# Fitting a nanobody to the active-site face of thioredoxin

How does a protein grip a surface that offers an exposed tryptophan, some prolines and few charged side chains? That is the problem around the active site of thioredoxin, where a binder has mostly nonpolar surface and bare backbone to work with.

Our thioredoxin target: MSDLVIEANSDNFGKIIEQGISLVDFWAPWCGPCKMQVPILEELAAETRDEARILKVNVDEAEDVAMKYGIQAIPTLILFKDGREVRRFVGVQSGESLANAITAQS

Our starting nanobody: QVQLQESGGGLVQPGGSLRLSCAASGFTFSDYTMNWVRQAPGEGREWVSSISSDGDLTYYADSVKGRFTIARDNVKNTLYLLMDSLKSDDTAVYYCARDADNGSASLGKEDSWGQGTQVTVSS

A model of the two together, with the target as the first chain:
Amino acid sequence: MSDLVIEANSDNFGKIIEQGISLVDFWAPWCGPCKMQVPILEELAAETRDEARILKVNVDEAEDVAMKYGIQAIPTLILFKDGREVRRFVGVQSGESLANAITAQS
Amino acid sequence: QVQLQESGGGLVQPGGSLRLSCAASGFTFSDYTMNWVRQAPGEGREWVSSISSDGDLTYYADSVKGRFTIARDNVKNTLYLLMDSLKSDDTAVYYCARDADNGSASLGKEDSWGQGTQVTVSS
């Protein structure tokens, strides 16, 4: 597991996204396309370390968080600014698309 | 209606080989990325392998890389998993699963999963 992508759960999710820019990957261990997203997010986290935090939330372990945001398919990536959802992506996303979305919020 | 039917499981000794098949119907098979997922007794589900719609790109979990080969036949609408050098840790029910159009997996597993085929690796 990359140290750059932050593992979030029900206990710490709200605190982490409260301030600044956070991109949250909702995933599960059984999800094939989620696995395709992982290396993209690891590279993105390295590139955007000074701009944003990259988080992941295992929907099987944090069902309350997944339910709160209406997650029905994975991966779903949600971009937060200061605790507010500003953008949502369903399915595997390119690093370029995600980086552009982060920069647009900076 | 999407229908996926796995077969080819069975009992095999460590070091043995098996070929799993998944017959697909109710959708245009050649348009979709396909996956193998497994569930060992008492464990959660675990992704095993994926193959792109045209078969050109394949992906494997680290635990099976070099031992398993995913393949597809878009004329016969069949997905395969060739398993070599089997270990006891490979014992599980194996499911085939289809991705959604947008490169995602639905959280409602019954809509896009087969019923599974049991693989047991035991001496």

Every complex here is a computed model, and every outcome a prediction rather than a measurement.

At the start, the nanobody's framework residues V37, R45, W47 and W113 surround target W30. Its CDR3 loop makes backbone-to-backbone hydrogen bonds from G103, A105 and L107 to target V92, I74 and Q72, respectively. Each round alters the parent sequence, meaning the best design so far.

## Round 1: G103S and L107I

We begin in CDR3 with G103S and L107I, which are predicted to destabilize the complex greatly. In the parent, G103 bonds to target V92, while L107 nestles among target W30, V59, I71, Q72 and I74. The variant cannot be placed reliably. Either a side chain at 103 or branching nearer the backbone at 107 might disturb the fit.

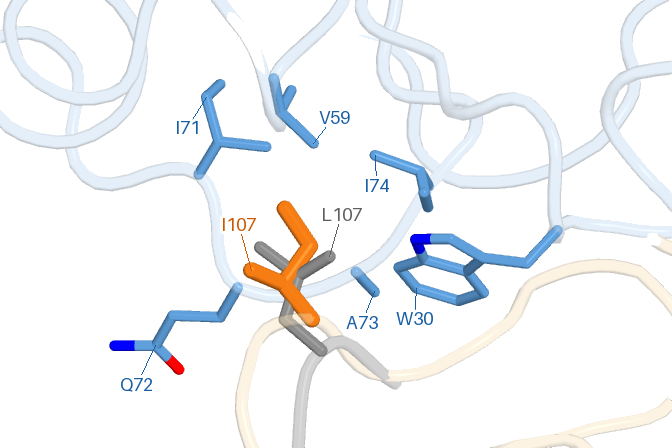
L107I near target W30, V59, I71 and I74, with the old side chain gray, the new one orange and target residues blue. In every panel, a dashed line is a polar contact in that particular model; the text counts only contacts that most of the models share.

## Round 2: N35Q and S106L

With N35Q in CDR1 and S106L in CDR3, the nanobody underperforms in silico. N35 originally grazes target G32 and P33, and S106 grazes target W30, Q72 and A73. Both replacements are larger, so crowding is plausible, but the modelled arrangement is too uncertain to tell.

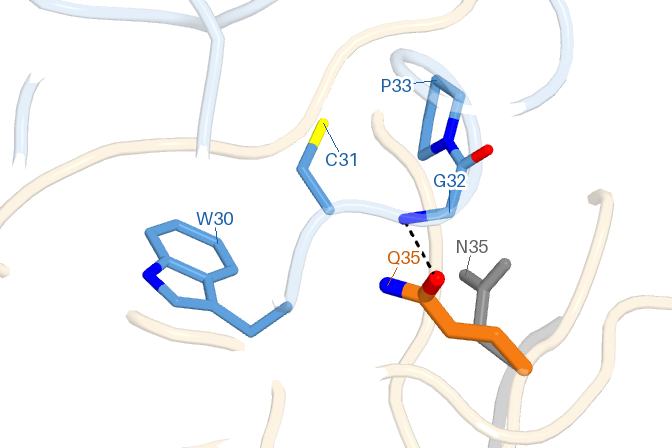
N35Q beside target W30, C31, G32 and P33.

## Round 3: A105M and S106P

The CDR3 substitutions A105M and S106P are predicted to boost binding. Methionine keeps alanine's backbone bond to target I74 and adds contact with target W30, C31 and P33, a nonpolar patch suited to a flexible thioether. Proline retains serine's light contacts and may stiffen the loop. This round cannot separate their contributions, and both enter the parent sequence.

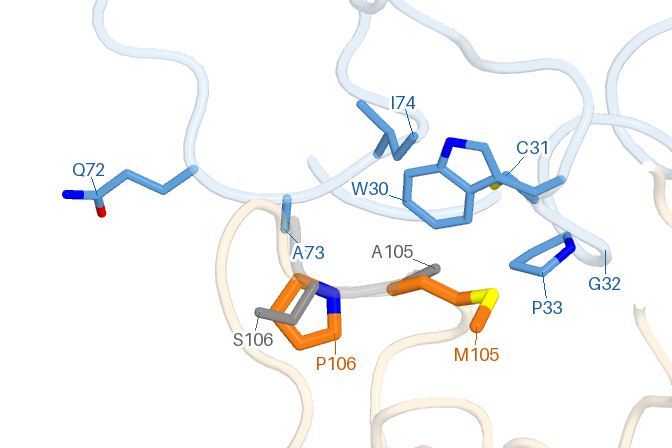
A105M and S106P with target W30, C31, P33, Q72 and I74.

## Round 4: S104G

S104G, next door, is expected to make a much weaker binder. Glycine gives up serine's faint contacts with target P33 and V90. Binder N102 settles against target V90, but the framework loosens: V37 leaves target W30, and W47 loses target M36 and its backbone bond to target P29. Perhaps serine maintains a loop shape that seats the whole nanobody.

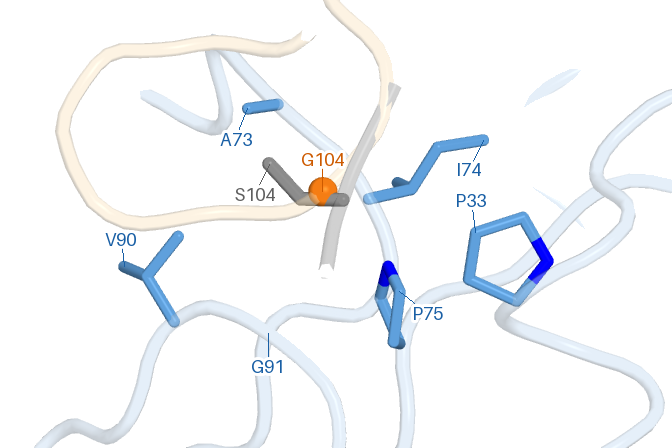
S104G among target P33, A73, I74, P75, V90 and G91.

## Round 5: D101L

D101L, also in CDR3, makes the nanobody more likely to bind, by the model. Neither aspartate nor leucine touches the target consistently, so contacts do not explain the gain. Removing a charge might alter the loop's preferred shape. We carry L101 forward.

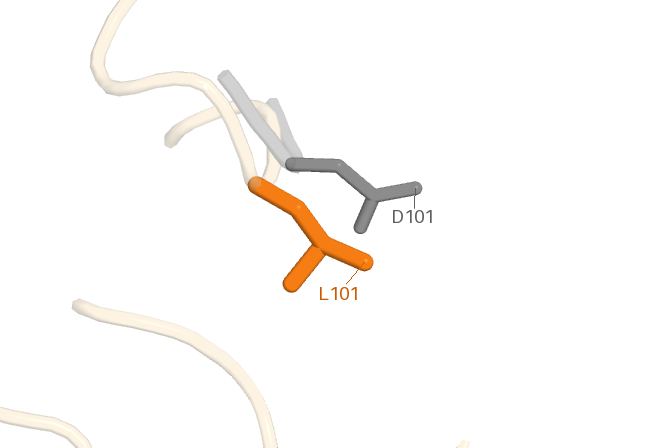
D101L, with no target residue close enough to draw.

## Round 6: S50F and Y59A

In CDR2, S50F and Y59A together are predicted to diminish binding sharply. S50 only skims target G32, whereas phenylalanine reaches target M36. However, alanine abandons tyrosine's contact with that methionine, binder W47 loses it too, and binder V37 parts from target W30. The new ring apparently cannot replace the original arrangement.

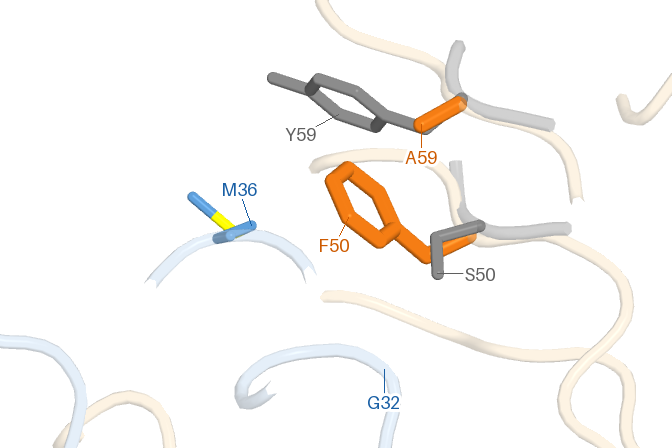
S50F and Y59A near target G32 and M36.

## Round 7: G103Q and M105F

Back in CDR3, G103Q with M105F underperforms badly in silico. These positions supply the parent's backbone bonds to target V92 and I74, and the variant finds no dependable placement. Glutamine may restrict a turn that glycine allows, or a rigid ring may not fit where methionine bends.

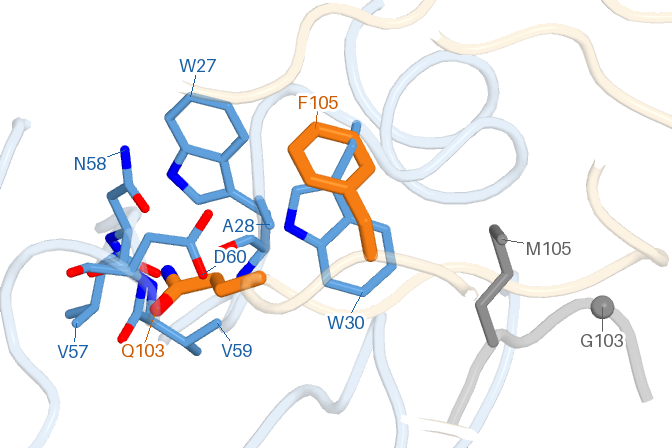
M105F and G103Q laid onto the earlier design's pose, near target W27, W30, V59 and D60.

## Round 8: S104G and L107F

Combining S104G with L107F leaves the nanobody far less likely to bind, by the model. No trustworthy complex emerges. Phenylalanine could be too bulky for leucine's niche by target V59 and I74, but S104G already does poorly alone, so we cannot assign the loss to the ring.

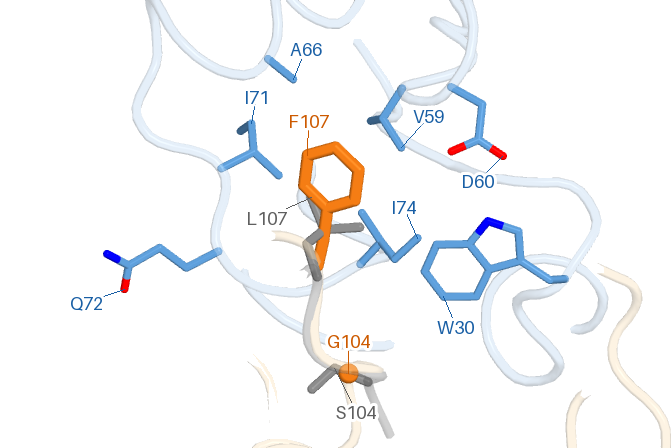
L107F and S104G with target W30, V59, I71, Q72 and I74.

## Round 9: P106S

P106S restores the starting serine and leaves predicted binding essentially unchanged. Both residues brush target W30, Q72 and A73. Proline's rigidity therefore seems dispensable, which points to methionine as the source of the gain in round 3. The parent sequence keeps P106.

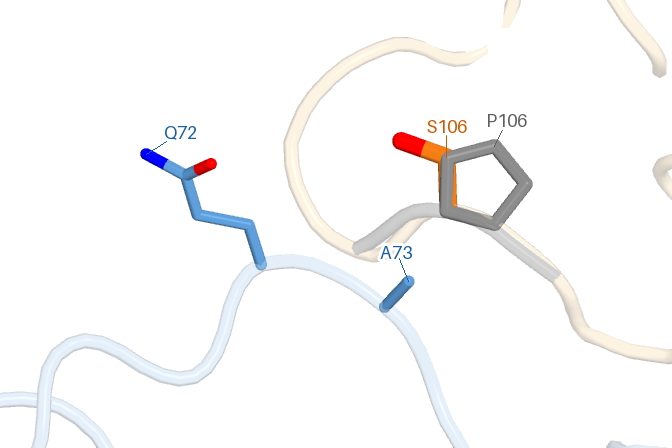
P106S beside target Q72 and A73.

## Round 10: M105Y and L107Q

M105Y and L107Q are predicted to destabilize the complex severely. The parent's methionine and leucine both lie against target W30, while the variant's position is unresolved. A bulky phenol and a polar amide may be poor matches for this nonpolar surface, though their effects are entangled here.

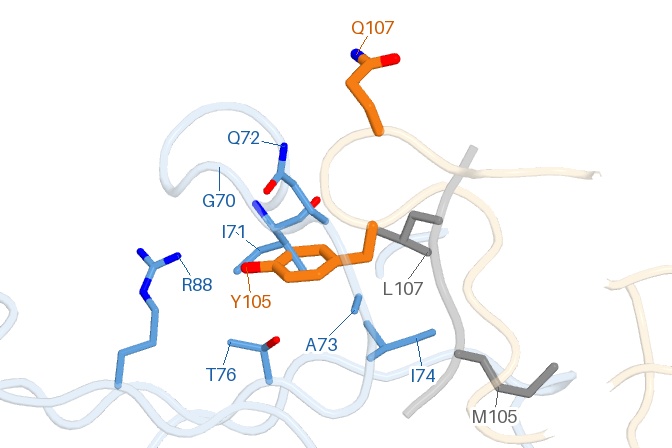
M105Y and L107Q overlaid on the earlier design's pose, near target I71, Q72, A73 and I74.

## Round 11: N102I

With N102I in CDR3, we expect a far weaker binder. In the current parent, asparagine only skirts target V90, G91 and V92. The isoleucine variant has no convincing placement, and such light contacts hardly explain so large a loss. Its branched side chain might distort the turn leading into binder G103.

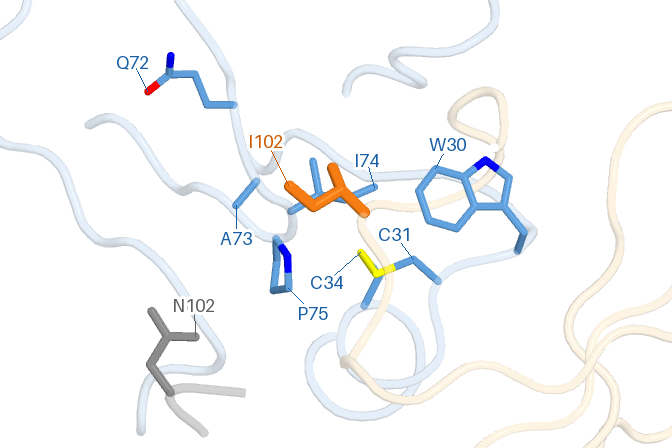
N102I laid onto the earlier design's pose, with target W30, C31, C34 and I74.

## Round 12: Y59M and N102E

Pairing Y59M in CDR2 with N102E in CDR3 is predicted to diminish binding greatly. Tyrosine's firm contact with target M36 gives way to a glancing touch on target K35 and M36, and binder W47 also loses M36. Glutamate keeps asparagine's marginal contacts. As in round 6, removing tyrosine may loosen this edge, but neither round isolates it.

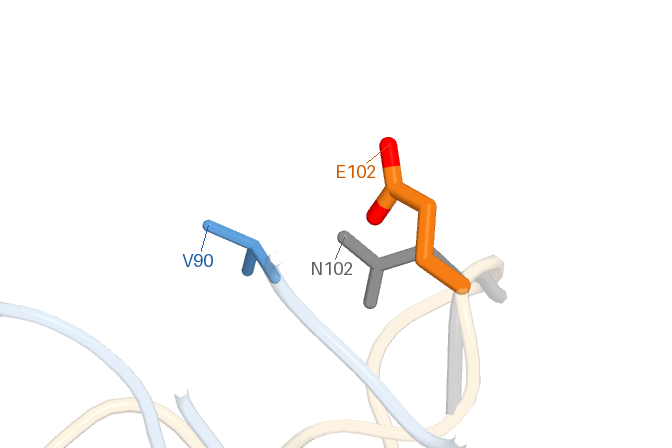
N102E beside target V90.

## Round 13: L101P and G108K

The CDR3 variant carrying L101P and G108K underperforms in silico. Neither position has a lasting target contact before or after, so the interface offers no direct explanation. Adding proline and removing glycine both restrict the backbone, which could reshape the intervening loop.

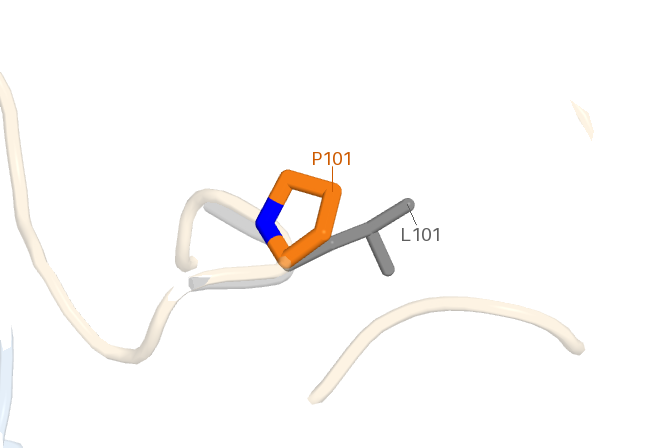
L101P, with no target residue near enough to show.

## Round 14: M105Y

M105Y alone makes the nanobody much less likely to bind, by the model. Methionine fits against target W30, C31 and P33, whereas tyrosine yields no reliable complex. Since alanine and methionine are both accommodated, and every variant with a ring here fares poorly, the space probably suits a slender side chain.

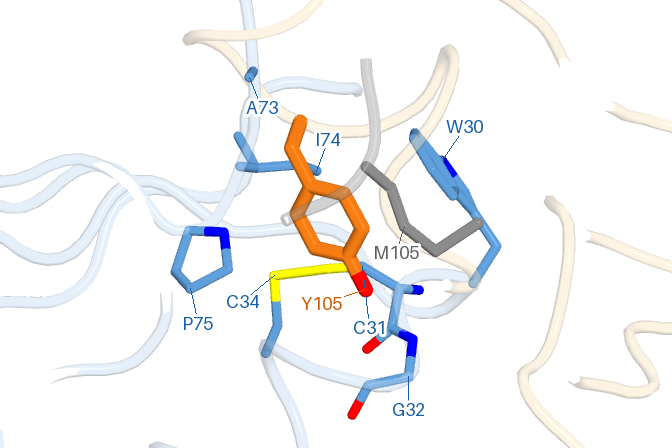
M105Y overlaid on the earlier design's pose, among target W30, C31, C34 and I74.

## Round 15: A100N and P106S

Together, A100N and P106S in CDR3 are predicted to stabilize the complex. Alanine has no steady partner, while asparagine just reaches target A73, and position 106 keeps its light contacts. Because P106S alone is neutral on this same parent, A100N probably supplies the gain, though so faint a contact leaves the mechanism open. Both join the parent sequence.

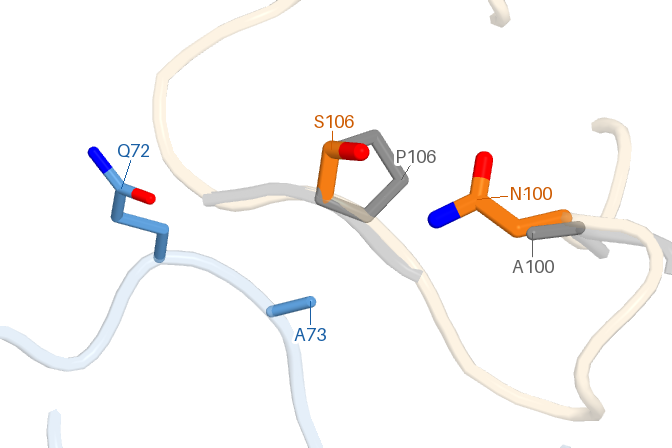
P106S and A100N near target Q72 and A73.

## Round 16: N102M

N102M is expected to give a weaker binder. Methionine grazes target V90, G91 and V92 just as asparagine does, so contacts do not account for the drop. With the isoleucine and glutamate variants also falling short, a compact, neutral, polar residue may best suit this turn. N102 stays.

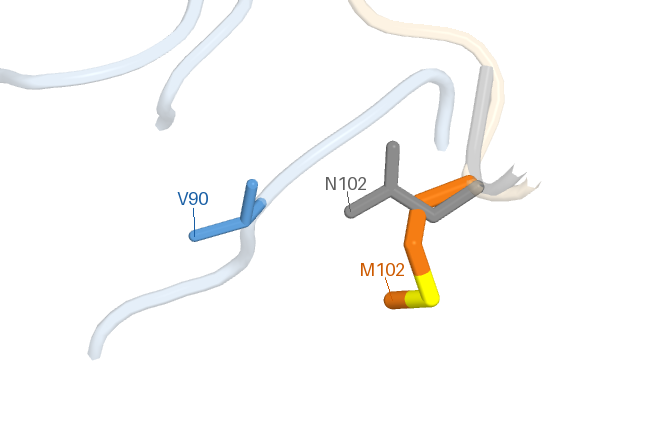
N102M beside target V90.

## The resulting design and what thioredoxin asks of it

The best design comes from round 15 and far outperforms the start in silico. It carries A100N, D101L and A105M, with position 106 back at serine, and its interface is modelled with confidence.

Its sequence: QVQLQESGGGLVQPGGSLRLSCAASGFTFSDYTMNWVRQAPGEGREWVSSISSDGDLTYYADSVKGRFTIARDNVKNTLYLLMDSLKSDDTAVYYCARDNLNGSMSLGKEDSWGQGTQVTVSS

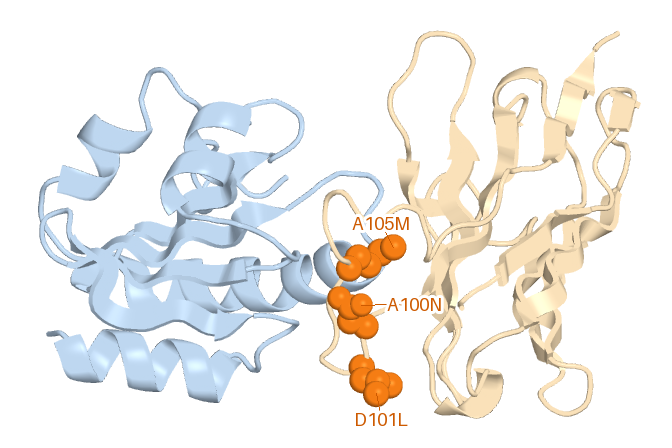
The whole final complex, with the target pale blue, the binder pale orange and side chains that differ from the start as orange spheres.

So what do the predictions favor? They favor enclosing target W30 with binder V37, R45, W47, W113, M105 and L107, while the backbone of G103, M105 and L107 pairs with the target's own. Position 105 does best with flexible, nonpolar methionine. Glycine at 103, leucine at 107 and aromatic Y59 against target M36 look worth keeping, although they are only ever changed alongside other residues. Binder D99, never varied, rests against target P33.

The predictions also favor asparagine at 100 and 102, leucine at 101 and serine at 104, despite little or no target contact, while 106 accepts serine or proline. They argue against rings at 105, glycine at 104, and substitutions that pull the framework away from target W30 and M36.